Some surfaces offer a binder a broad greasy patch, but this one is mostly helix, studded with acidic and basic side chains and only small areas of grease between them. A binder has to answer charges of both signs and still find enough nonpolar surface to hold. The target is the small subunit of exodeoxyribonuclease 7, from Alphaproteobacteria; the whole enzyme degrades single-stranded DNA.

Everything here, structures and binding effects alike, is computed, and nothing has been measured at the bench.

Target sequence: MADDIAALSFEDALAELETIVRGLEGGKQKLEEAITCYERGATLRRHCEAKLAEAEARVQAIVERADGSLALKAMD

The binder is an antibody Fv. VH and VL mark its two chains, and residues are numbered sequentially along each chain as shown.

Starting design, the first reference: VH: EVQLQQSGAELARPGASVKLSCKASGYDFEFYYIQWVKQRPGQGLEWIGAILPDYGLTRYIQNFKGKATLTADKSSSTAYMQLSSLASEDSAVYYCARNNYWSGSIILTYWGQGTSVTVSS VL: DIVMTQSPASLSMAIGEKVTIRCITSTDIKKYLNWYQQKPGEPPKLLISEASKLQPGVPSRFSSSGYGTDFVFTIENMLSEDVADYYCLQNFNYPFTFGGGTKLEIK

Predicted complex (target, then binder):
């Protein structure tokens, strides 16, 4: 992935995605503009999903730490 | 048509603050980033940061954190940049620019005319 | 931050000659490089986006190519109206960064 989206935090990507959705709901854009905005929104959504999955995996590692080993240290 | 009208020239003393404006027209202001760029005499262009007005989401290059503060007023379709603790190296022309989303990335496509800031020592 | 090394810093060319300006990046930015022209007293004008995409209304004597870390901007058959400063800009990752610029003059 080779654009500015890859560097975004979850919160920043979500904020931009919500802005795009509101713009599309307004319906004032030309078709080509709407398609481009939709495509960026899809990329942002996938990025948000990846960040959320990463966070879920970290939480699962805490839950699965049955023996009290280095799991907490790995999270830091 | 997309237009960005910047405020007039500023003359300031060292240590003061100034607030530059960039009034947008011809599009839905809140849904597009406004980028800010500095140009000192005899030097090139320097990206300062960007704001997405809808959420007030800001990004800055490191050396302008604490120097520049970006804000936007959706009701007046105006973006602002406040420069604090002015010094001689802050004397420059400052541009605002709007992105063009159609390429799938953020590209600085529409530019304001620039605002000259002069800090007299 | 991605460092943009633009060369040459200044260039004097005769009318009709080929102008070549280079931009080298500190990291792989794929195609996310743009070229701007700036004439005295004016804001920058976007000429080329995505390393090679010529903007509407820009004459075909302007071109650019490159991918990754090495990019080249070319003016075929220089005209007097091409006297300007030229800048590359990467929009691959924040913070966005410009090259140092090239001052193009008539010899």
């Amino acid at each position: 992935m080779a654009d500015d989206i890859a560097a975004l935090s979850f919160e920043d990507a979500l904020a931009e995605l919500e802005t795009i959705v509101r713009g599309l709901e307004g319906g004032k854009q030309k078709l080509e503009e709407a398609i481009t905005c939709y495509e960026r929104g899809a990329t942002l959504r996938r990025h948000c999903e990846a960040k959320l999955a990463e966070a879920e995996a970290r939480v699962q590692a805490i839950v699965e730490r049955a023996d009290g080993s280095l799991a907490l240290k790995a999270m830091d | 048509e997309v237009q960005l009208q910047q405020s007039g020239a500023e003359l300031a003393r060292p240590g003061a603050s100034v607030k530059l404006s960039c009034k947008a027209s011809g599009y839905d202001f809140e849904f597009y980033y406004i980028q800010w760029v500095k140009q000192r005499p005899g030097q090139g262009l320097e990206w300062i940061g960007a704001i997405l007005p809808d959420y007030g989401l800001t990004r800055y290059i490191q050396n302008f954190k604490g120097k520049a503060t970006l804000t936007a007023d959706k009701s007046s379709s105006t973006a602002y940049m406040q420069l604090s603790s002015l010094a001689s190296e802050d004397s420059a022309v400052y541009y605002c620019a709007r992105n063009n989303y159609w390429s799938g990335s953020i590209i600085l496509t529409y530019w304001g005319q620039g605002t000259s800031v002069t800090v007299s020592s | 931050d991605i460092v943009m090394t633009q060369s040459p810093a200044s260039l004097s060319m005769a009318i009709g000659e080929k102008v070549t300006i280079r931009c080298i990046t500190s990291t792989d930015i794929k195609k996310y490089l743009n070229w701007y022209q700036q004439k005295p007293g004016e804001p920058p004008k976007l000429l080329i986006s995505e390393a090679s995409k010529l903007q509407p209304g820009v004459p075909s004597r302007f071109s650019s190519s490159g991918y990754g870390t090495d990019f080249v901007f070319t003016i075929e058959n220089m005209l007097s109206e091409d006297v300007a400063d030229y800048y590359c800009l990467q929009n691959f990752n924040y913070p966005f960064t410009f090259g140092g610029g090239t001052k193009l003059e008539i010899k």

## Step 1: CDR-H1 and CDR-H2

True or false: VH E30W/R59K would boost the binder's affinity for the target. The starting design has no dependable modelled pose, so the contacts of Glu30 and Arg59 are unknown.

True; predicted affinity goes up, and both mutations carry forward. VH Trp30 now lies against the target's Thr19, Arg22 and Gly23, while VH Lys59 forms a salt bridge with the target's Asp12. A broad aromatic ring and a well-matched charge probably both help, but the step cannot separate them.

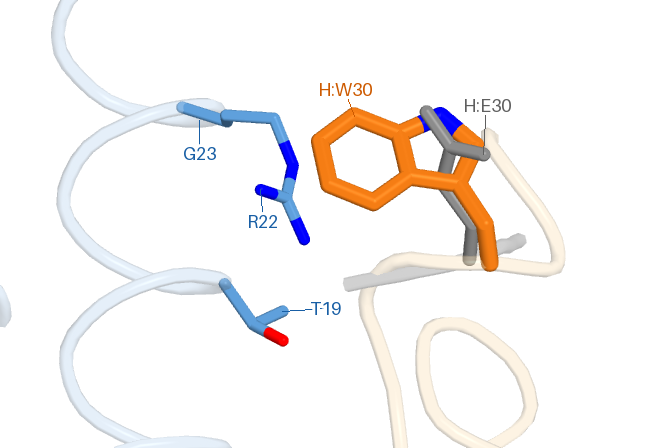
VH E30W, with the old side chain in gray, the new one in orange and the target's Thr19, Arg22 and Gly23 in blue. Only one of the repeated predictions is pictured each time, with dashes for its possible hydrogen bonds; the discussion ignores those that don't recur across predictions.

## Step 2: CDR-H2, CDR-H3 and CDR-L1

Where does the VH Y55K/S105E, VL Y32V variant land relative to the reference? VH Tyr55 rests on the target's Ala15 and Glu18 and hydrogen-bonds to Glu18 and Arg22. VH Ser105 grazes the target's Ala2 and Arg40. VL Tyr32 covers the target's Met1 and Ala2 and hydrogen-bonds to their backbone.

Above it, by prediction, so all three mutations are kept. VH Lys55 still covers Ala15 and Glu18 and adds a salt bridge to Glu18, though it sits near the like-charged Arg22. VH Glu105 only brushes Met1 and Ala2, and VL Val32 keeps the packing without the hydrogen bond. The new salt bridge is a plausible contributor, not a proven one.

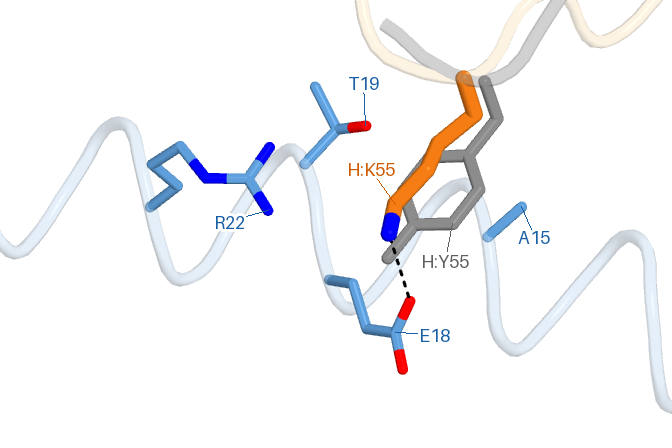
VH Y55K beside the target's Ala15, Glu18, Thr19 and Arg22.

## Step 3: CDR-H2 and CDR-L3

In the computational model, does VH L52H/VL Y94R tighten or loosen the complex? VH Leu52 nestles against the target's Glu16 and Thr19, and VL Tyr94 against the target's Asp4.

It loosens the complex severely, and the reference stands. The model finds no reliable placement for the variant, so the new contacts can't be read. Swapping greasy Leu for more polar His may cost packing, but VL Y94R shares the blame.

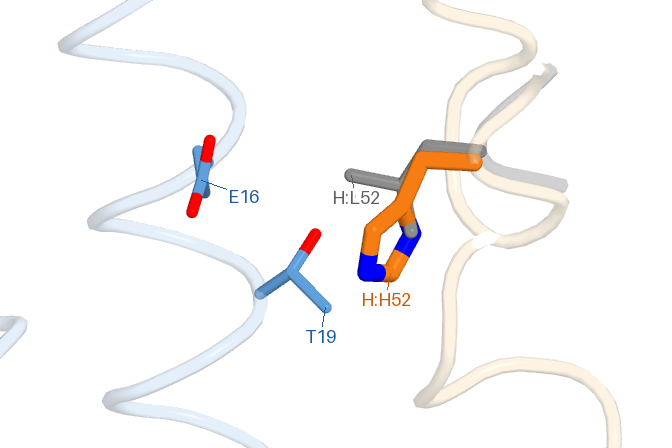
VH L52H near the target's Glu16 and Thr19.

## Step 4: CDR-H2 and CDR-L1

True or false: relative to the reference, VH D54N/VL V32Y would favor binding to the target. VH Asp54 hydrogen-bonds to the target's Thr19, lies against it, and forms a salt bridge with the target's Arg22. VL Val32 touches the target's Met1 and Ala2.

False; it is predicted to disfavor binding strongly, and the reference is unchanged. The variant has no trustworthy pose. Asn is close to Asp in size but carries no charge, so losing the salt bridge to Arg22 is a likely part of the cost.

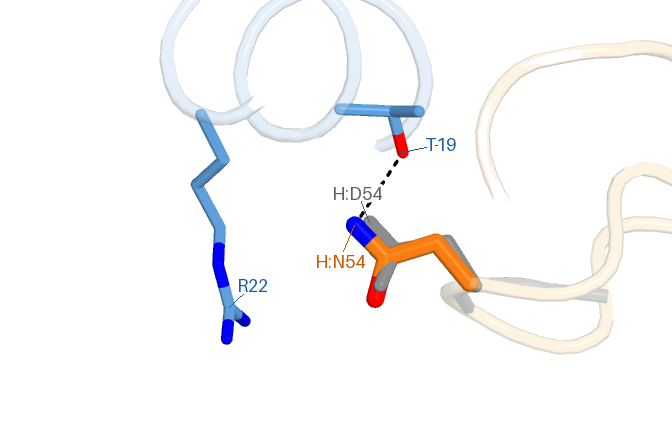
VH D54N near the target's Thr19 and Arg22.

## Step 5: CDR-H3 and CDR-L3

Would VH W102I/VL Y94H raise the binder's affinity, true or false? VH Trp102 spreads over the target's Glu16, Ile20, Cys37 and Arg40, and its backbone hydrogen-bonds to Thr36. VL Tyr94 rests on the target's Asp4.

False; predicted affinity goes down, and the reference stays. VH Ile102 finds neighbors in the target's Thr19, Ile20, Gly23, Gln29 and Cys37, while VL His94 makes only slight contact with Asp4. VH Trp30 meanwhile loses Thr19, Arg22 and Gly23, which may outweigh what Ile gains.

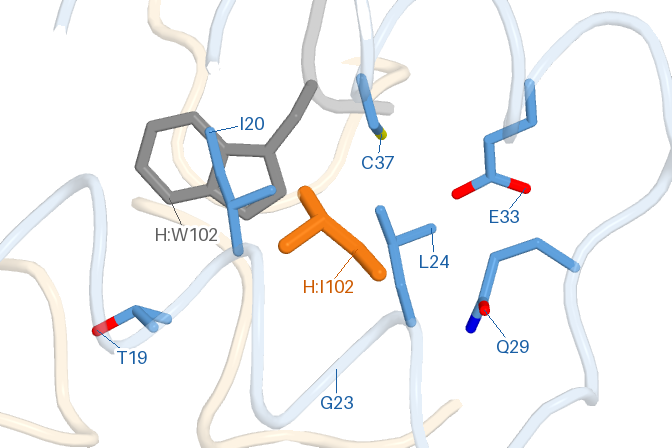
VH W102I, with the old binder laid onto the new pose, near the target's Thr19, Ile20, Gly23, Leu24, Gln29, Glu33 and Cys37.

## Step 6: CDR-H1 and CDR-H2

Where does VH W30E/D54L land against the reference? VH Trp30 covers the target's Thr19, Arg22 and Gly23; VH Asp54 holds Thr19 and Arg22 by hydrogen bond and salt bridge.

Far below it, in the prediction, so neither mutation is kept. No dependable pose emerges. The pair probably gives up aromatic surface at 30 and the needed negative charge at 54, but their shares can't be divided.

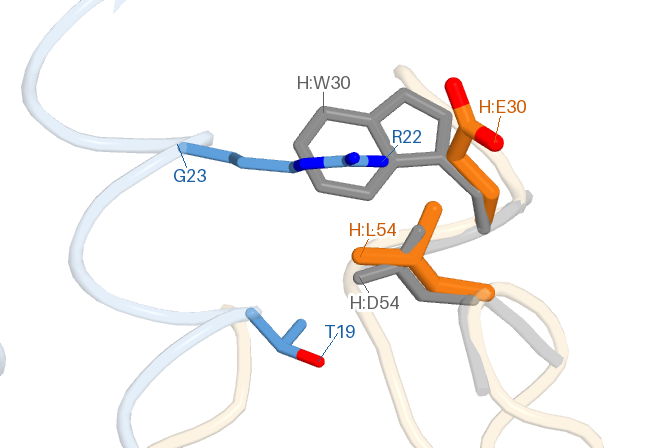
VH D54L and W30E near the target's Thr19, Arg22 and Gly23.

## Step 7: CDR-H1 and CDR-H2

Does VH W30Q/K55R tighten or loosen the modelled complex? VH Trp30 still covers the target's Thr19, Arg22 and Gly23. VH Lys55 lies along Ala15 and Glu18, with its salt bridge to Glu18.

It loosens the complex, and the reference holds. VH Gln30 merely grazes Thr19. VH Arg55 keeps the salt bridge and Ala15 but no longer lies along Glu18. The likeliest loss is Trp30's aromatic surface, which Gln cannot replace.

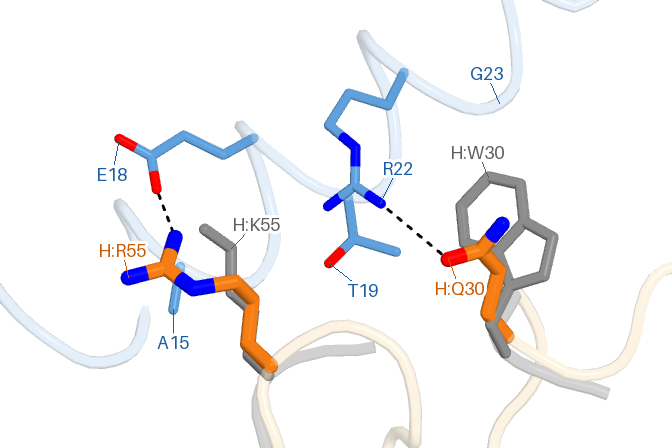
VH K55R and W30Q near the target's Ala15, Glu18, Thr19, Arg22 and Gly23.

## Step 8: CDR-H1 and CDR-H3

True or false: VH W30R/G104L would favor binding relative to the reference. VH Trp30 has the same three target neighbors, and the backbone of VH Gly104 hydrogen-bonds with the backbone of the target's Ala2.

False; binding is predicted to be heavily disfavored, and the reference stays. The pose is unreliable. Arg, like Glu and Gln before it, lacks Trp's aromatic face, and Leu adds bulk where Gly had none; either could matter.

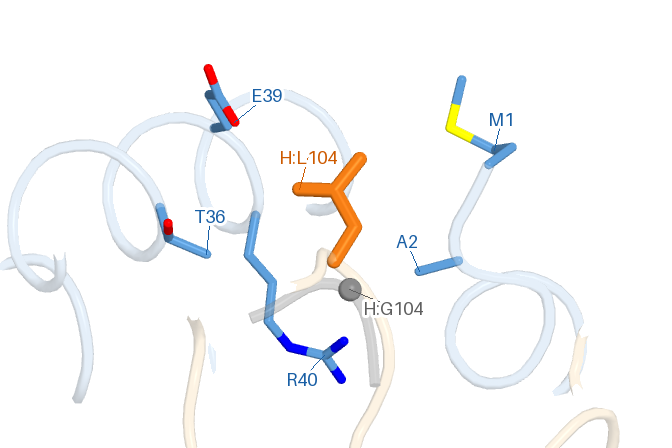
VH G104L near the target's Met1, Ala2, Thr36, Glu39 and Arg40.

## Step 9: CDR-H3, two positions

True or false: VH W102E/E105G would boost affinity for the target. VH Trp102 covers the target's Glu16, Ile20, Cys37 and Arg40, with a backbone hydrogen bond to Thr36; VH Glu105 just skims Met1 and Ala2.

True; predicted affinity goes up by a large margin, and both mutations join the reference. Yet VH Glu102 scarcely meets Thr36, and VH Gly105 scarcely meets Asp4 and Arg40. The pose shifts: VH Tyr32 now hydrogen-bonds to the target's Glu33, VH Lys59 pairs with Asp12, and VH Tyr101 reaches Cys37. These contacts elsewhere probably explain more than the new side chains do.

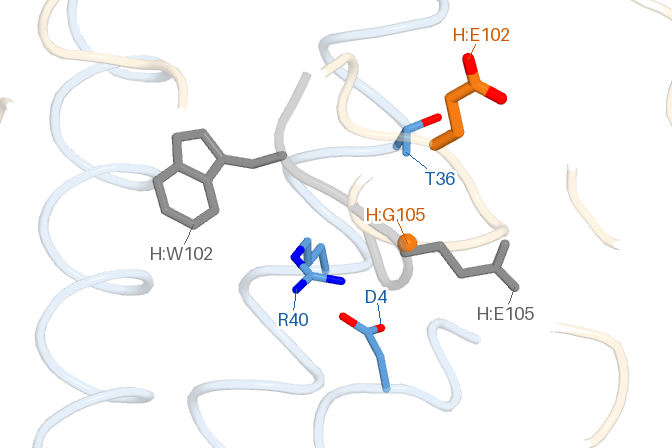
VH W102E and E105G, with the old binder laid onto the new pose, near the target's Asp4, Thr36 and Arg40.

## Step 10: CDR-H1 and CDR-H2

Where does VH Y32H/D54W land relative to the new reference? VH Tyr32 lies against the target's Glu33 and hydrogen-bonds to it. VH Asp54 still engages Thr19 and Arg22.

Far below it, by prediction; the reference remains. No firm pose results. Trp has no charge to offer Arg22, a probable loss, while the effect of His32 is hidden behind it.

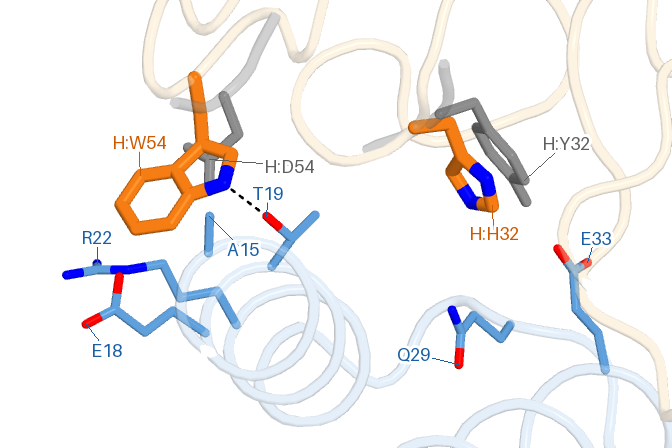
VH D54W and Y32H near the target's Ala15, Glu18, Thr19, Arg22, Gln29 and Glu33.

## Step 11: CDR-H2 and CDR-L1

Does VH K59R/VL V32Y tighten or loosen the computed complex? VH Lys59 forms a salt bridge with the target's Asp12, and VL Val32 rests on the target's Asp3.

It loosens the complex, so the reference is kept. VH Arg59 only skims Leu8 and Asp12. VL Tyr32 actually gains, covering Met1 and Ala2 and hydrogen-bonding to their backbone. The lost salt bridge may count for more, though the contacts don't settle it.

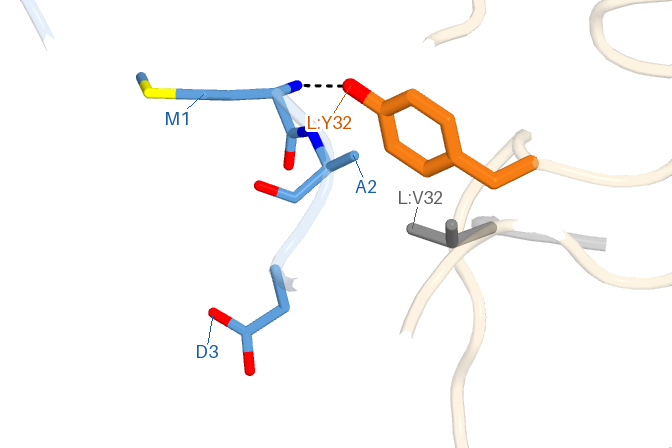
VL V32Y near the target's Met1, Ala2 and Asp3.

## Step 12: CDR-H1 and CDR-H3

True or false: VH Y32H/E102K/S103N would favor binding over the reference. VH Tyr32 holds the target's Glu33; VH Glu102 lightly meets Thr36; VH Ser103 lightly meets Met1, Ala2 and Thr36.

False; the prediction is strongly unfavorable, and the reference stands. VH His32 brushes Gln29 and Cys37 instead of holding Glu33, VH Lys102 has no lasting target contact, and VH Asn103 skims Met1 and Ala2. VH Arg98 picks up a salt bridge to Glu33, evidently too little to compensate for the other changes.

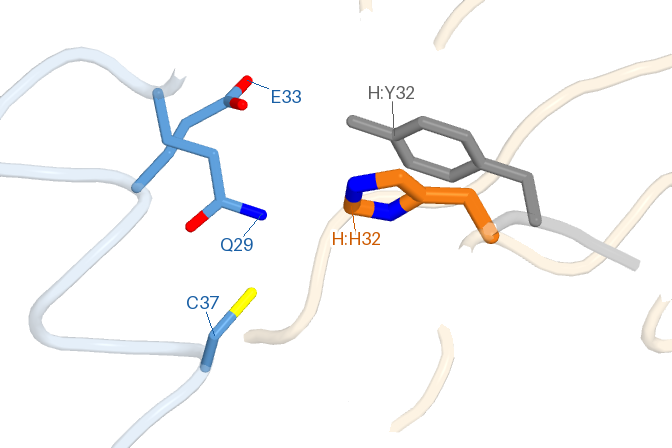
VH Y32H near the target's Gln29, Glu33 and Cys37.

## Step 13: three tyrosines in VH

Would VH Y32H/Y33K/Y101N improve affinity, true or false? VH Tyr32 engages the target's Glu33, VH Tyr33 packs against and hydrogen-bonds to Glu16, and VH Tyr101 covers Glu16, Ile20 and Cys37.

False; predicted affinity drops sharply, leaving the reference in place. VH Lys33 does form a salt bridge with Glu16, but His32 only skims Gln29, and Asn101 only skims Glu33, Thr36 and Cys37. Three aromatic rings shrink or vanish together, a likely loss of packing.

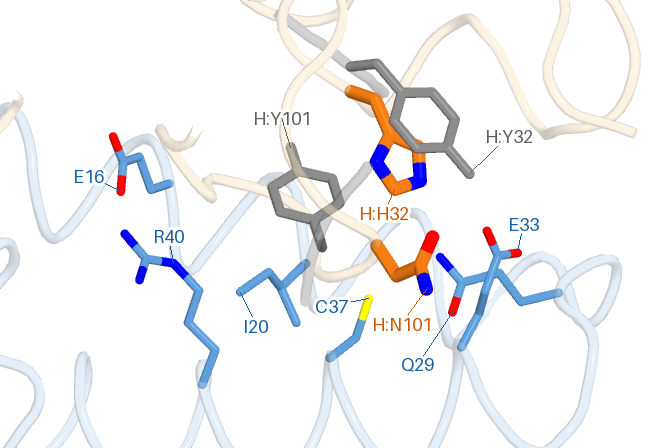
VH Y101N and Y32H near the target's Glu16, Ile20, Gln29, Glu33, Cys37 and Arg40.

## Step 14: CDR-H1, CDR-H3 and CDR-L1

Where does VH D28S/Y101Q, VL V32I land? VH Asp28 forms a salt bridge with the target's Lys28, VH Tyr101 covers Glu16, Ile20 and Cys37, and VL Val32 sits on Asp3.

Well below the reference in the prediction, so nothing changes. VH Ser28 loses its target contact, VH Gln101 is left with glancing touches on Glu33, Thr36, Cys37 and Arg40, and VL Ile32 moves to Ala2. Lost charge at 28 and lost aromatic packing at 101 are both plausible causes.

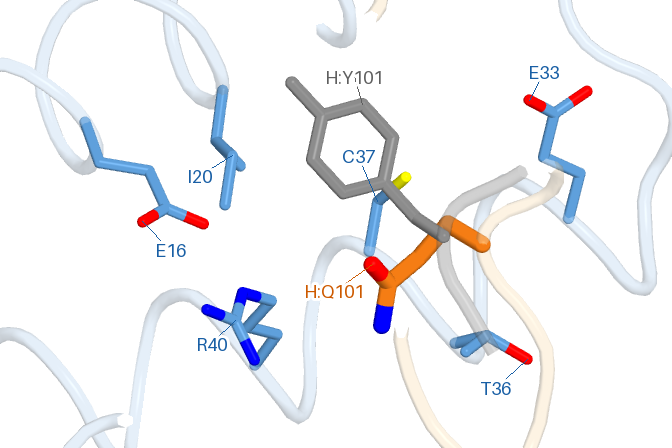
VH Y101Q near the target's Glu16, Ile20, Glu33, Thr36, Cys37 and Arg40.

## Step 15: CDR-H1 and CDR-H3

Does VH F31Q/Y32H/I106Y tighten or loosen the modelled complex? VH Phe31 lies across the target's Thr19, Ile20, Gly23, Gln29 and Cys37; VH Tyr32 engages Glu33; VH Ile106 rests on Arg40.

It loosens the complex greatly, and the reference stays. With no credible pose, new contacts are unknown. Polar Gln is a poor stand-in for Phe among such neighbors, a reasonable but untested share of the loss.

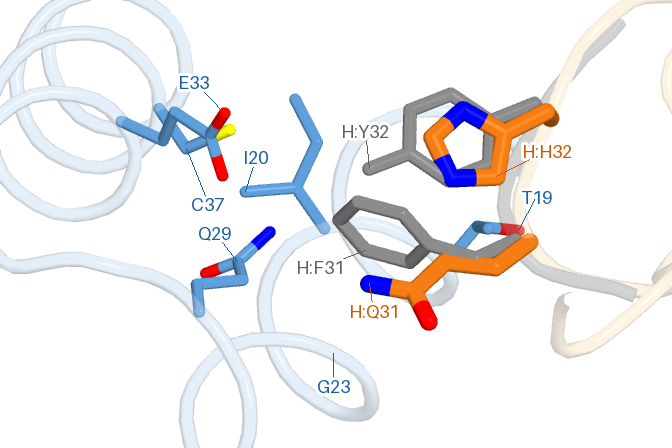
VH F31Q and Y32H near the target's Thr19, Ile20, Gly23, Gln29, Glu33 and Cys37.

## Step 16: CDR-H1 and CDR-H2

True or false: VH Y32E/D54Y would favor binding relative to the reference. VH Tyr32 holds the target's Glu33, and VH Asp54 holds Thr19 and Arg22.

False; it is predicted to disfavor binding by a wide margin, and the reference remains. The pose is not dependable. Glu32 would bring negative charge toward Glu33, while Tyr54 removes it from Arg22, so charge is the likely problem at both positions.

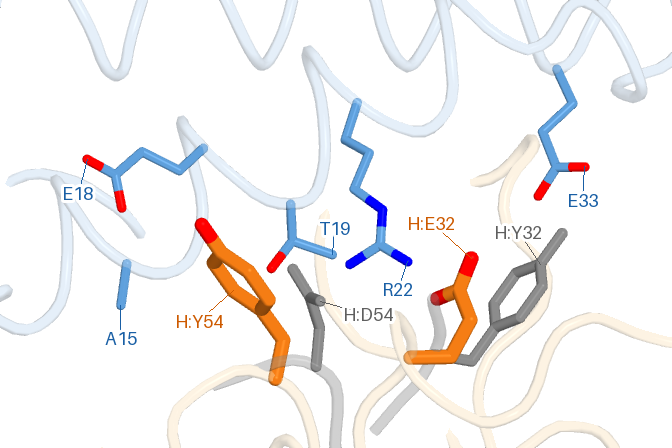
VH D54Y and Y32E, with the variant laid onto the earlier design's pose, near the target's Ala15, Glu18, Thr19, Arg22 and Glu33.

## Step 17: CDR-H2 and CDR-H3

True or false: VH K55N/E102P/G105R would boost the binder's affinity. VH Lys55 covers the target's Ala15 and Glu18 and pairs with Glu18; VH Glu102 skims Thr36; VH Gly105 skims Asp4 and Arg40.

False; predicted affinity falls far, and the reference is retained. VH Asn55 hydrogen-bonds to Thr19 and to the backbone of Ala15, Pro102 still skims Thr36, and Arg105 covers Met1 and Ala2 and hydrogen-bonds to Met1's backbone. Losing the charge pair with Glu18 may hurt, but these contacts don't fully explain so large a drop.

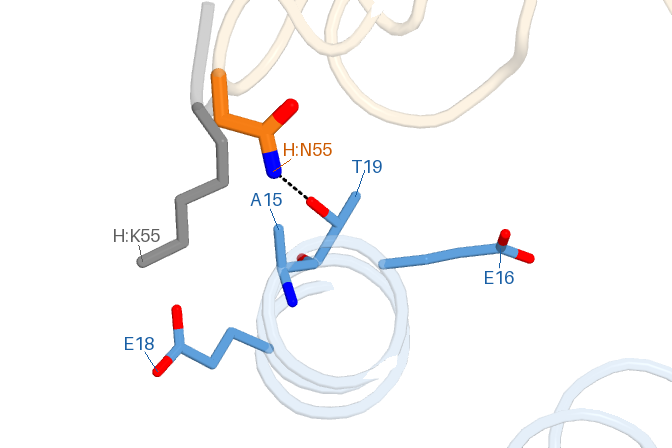
VH K55N near the target's Ala15, Glu16, Glu18 and Thr19.

## The overall best

The best design is the step 9 variant. It carries VH E30W, Y55K, R59K, W102E and S105G, plus VL Y32V, and is predicted to bind far better than the start, with moderate confidence in its interface.

Final design: VH: EVQLQQSGAELARPGASVKLSCKASGYDFWFYYIQWVKQRPGQGLEWIGAILPDKGLTKYIQNFKGKATLTADKSSSTAYMQLSSLASEDSAVYYCARNNYESGGIILTYWGQGTSVTVSS VL: DIVMTQSPASLSMAIGEKVTIRCITSTDIKKVLNWYQQKPGEPPKLLISEASKLQPGVPSRFSSSGYGTDFVFTIENMLSEDVADYYCLQNFNYPFTFGGGTKLEIK

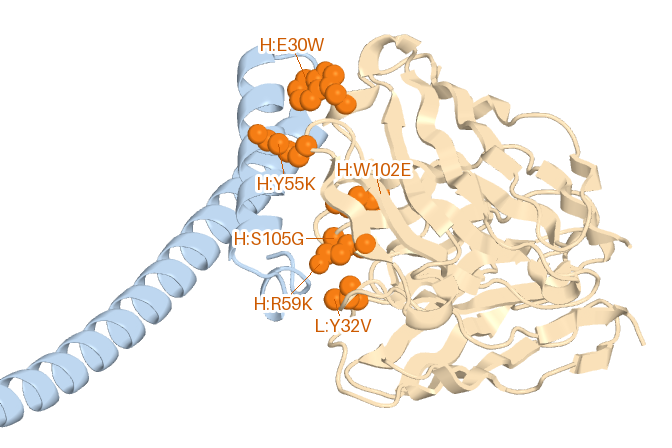
The whole final complex, with the target in pale blue, the binder in pale orange and the side chains that differ from the start as orange spheres.

## What this target wants from a binder

The predictions favor a VH-led interface that matches charges around an aromatic core. Negative charge suits VH 54, facing the target's Arg22: Asn, Leu, Trp and Tyr all fare far worse there, though always with a second mutation. VH Asp28 plays a similar part toward Lys28. Positive charge suits VH 55 and 59, facing Glu18 and Asp12; Lys is the better-supported choice, since Arg appears only in weaker combinations at 55 and in one at 59.

Aromatic side chains suit VH 30 to 33 and 101. Glu, Gln and Arg at 30, His and Glu at 32, and Asn and Gln at 101 all come with losses, again in company. VH Leu52 and Ile106 add nonpolar contact.

VH 102 is less clear: Glu belongs to the best design while touching little, and Ile, Lys and Pro sit in losing combinations. Small Gly is favored at 104 and 105. On VL, contacts are fewer; Val32 and Tyr94 are the safer choices, though neither was tested alone.

Avoid neutralizing the charged partners, trading aromatics for small or polar groups, and assuming that a new contact means a better binder.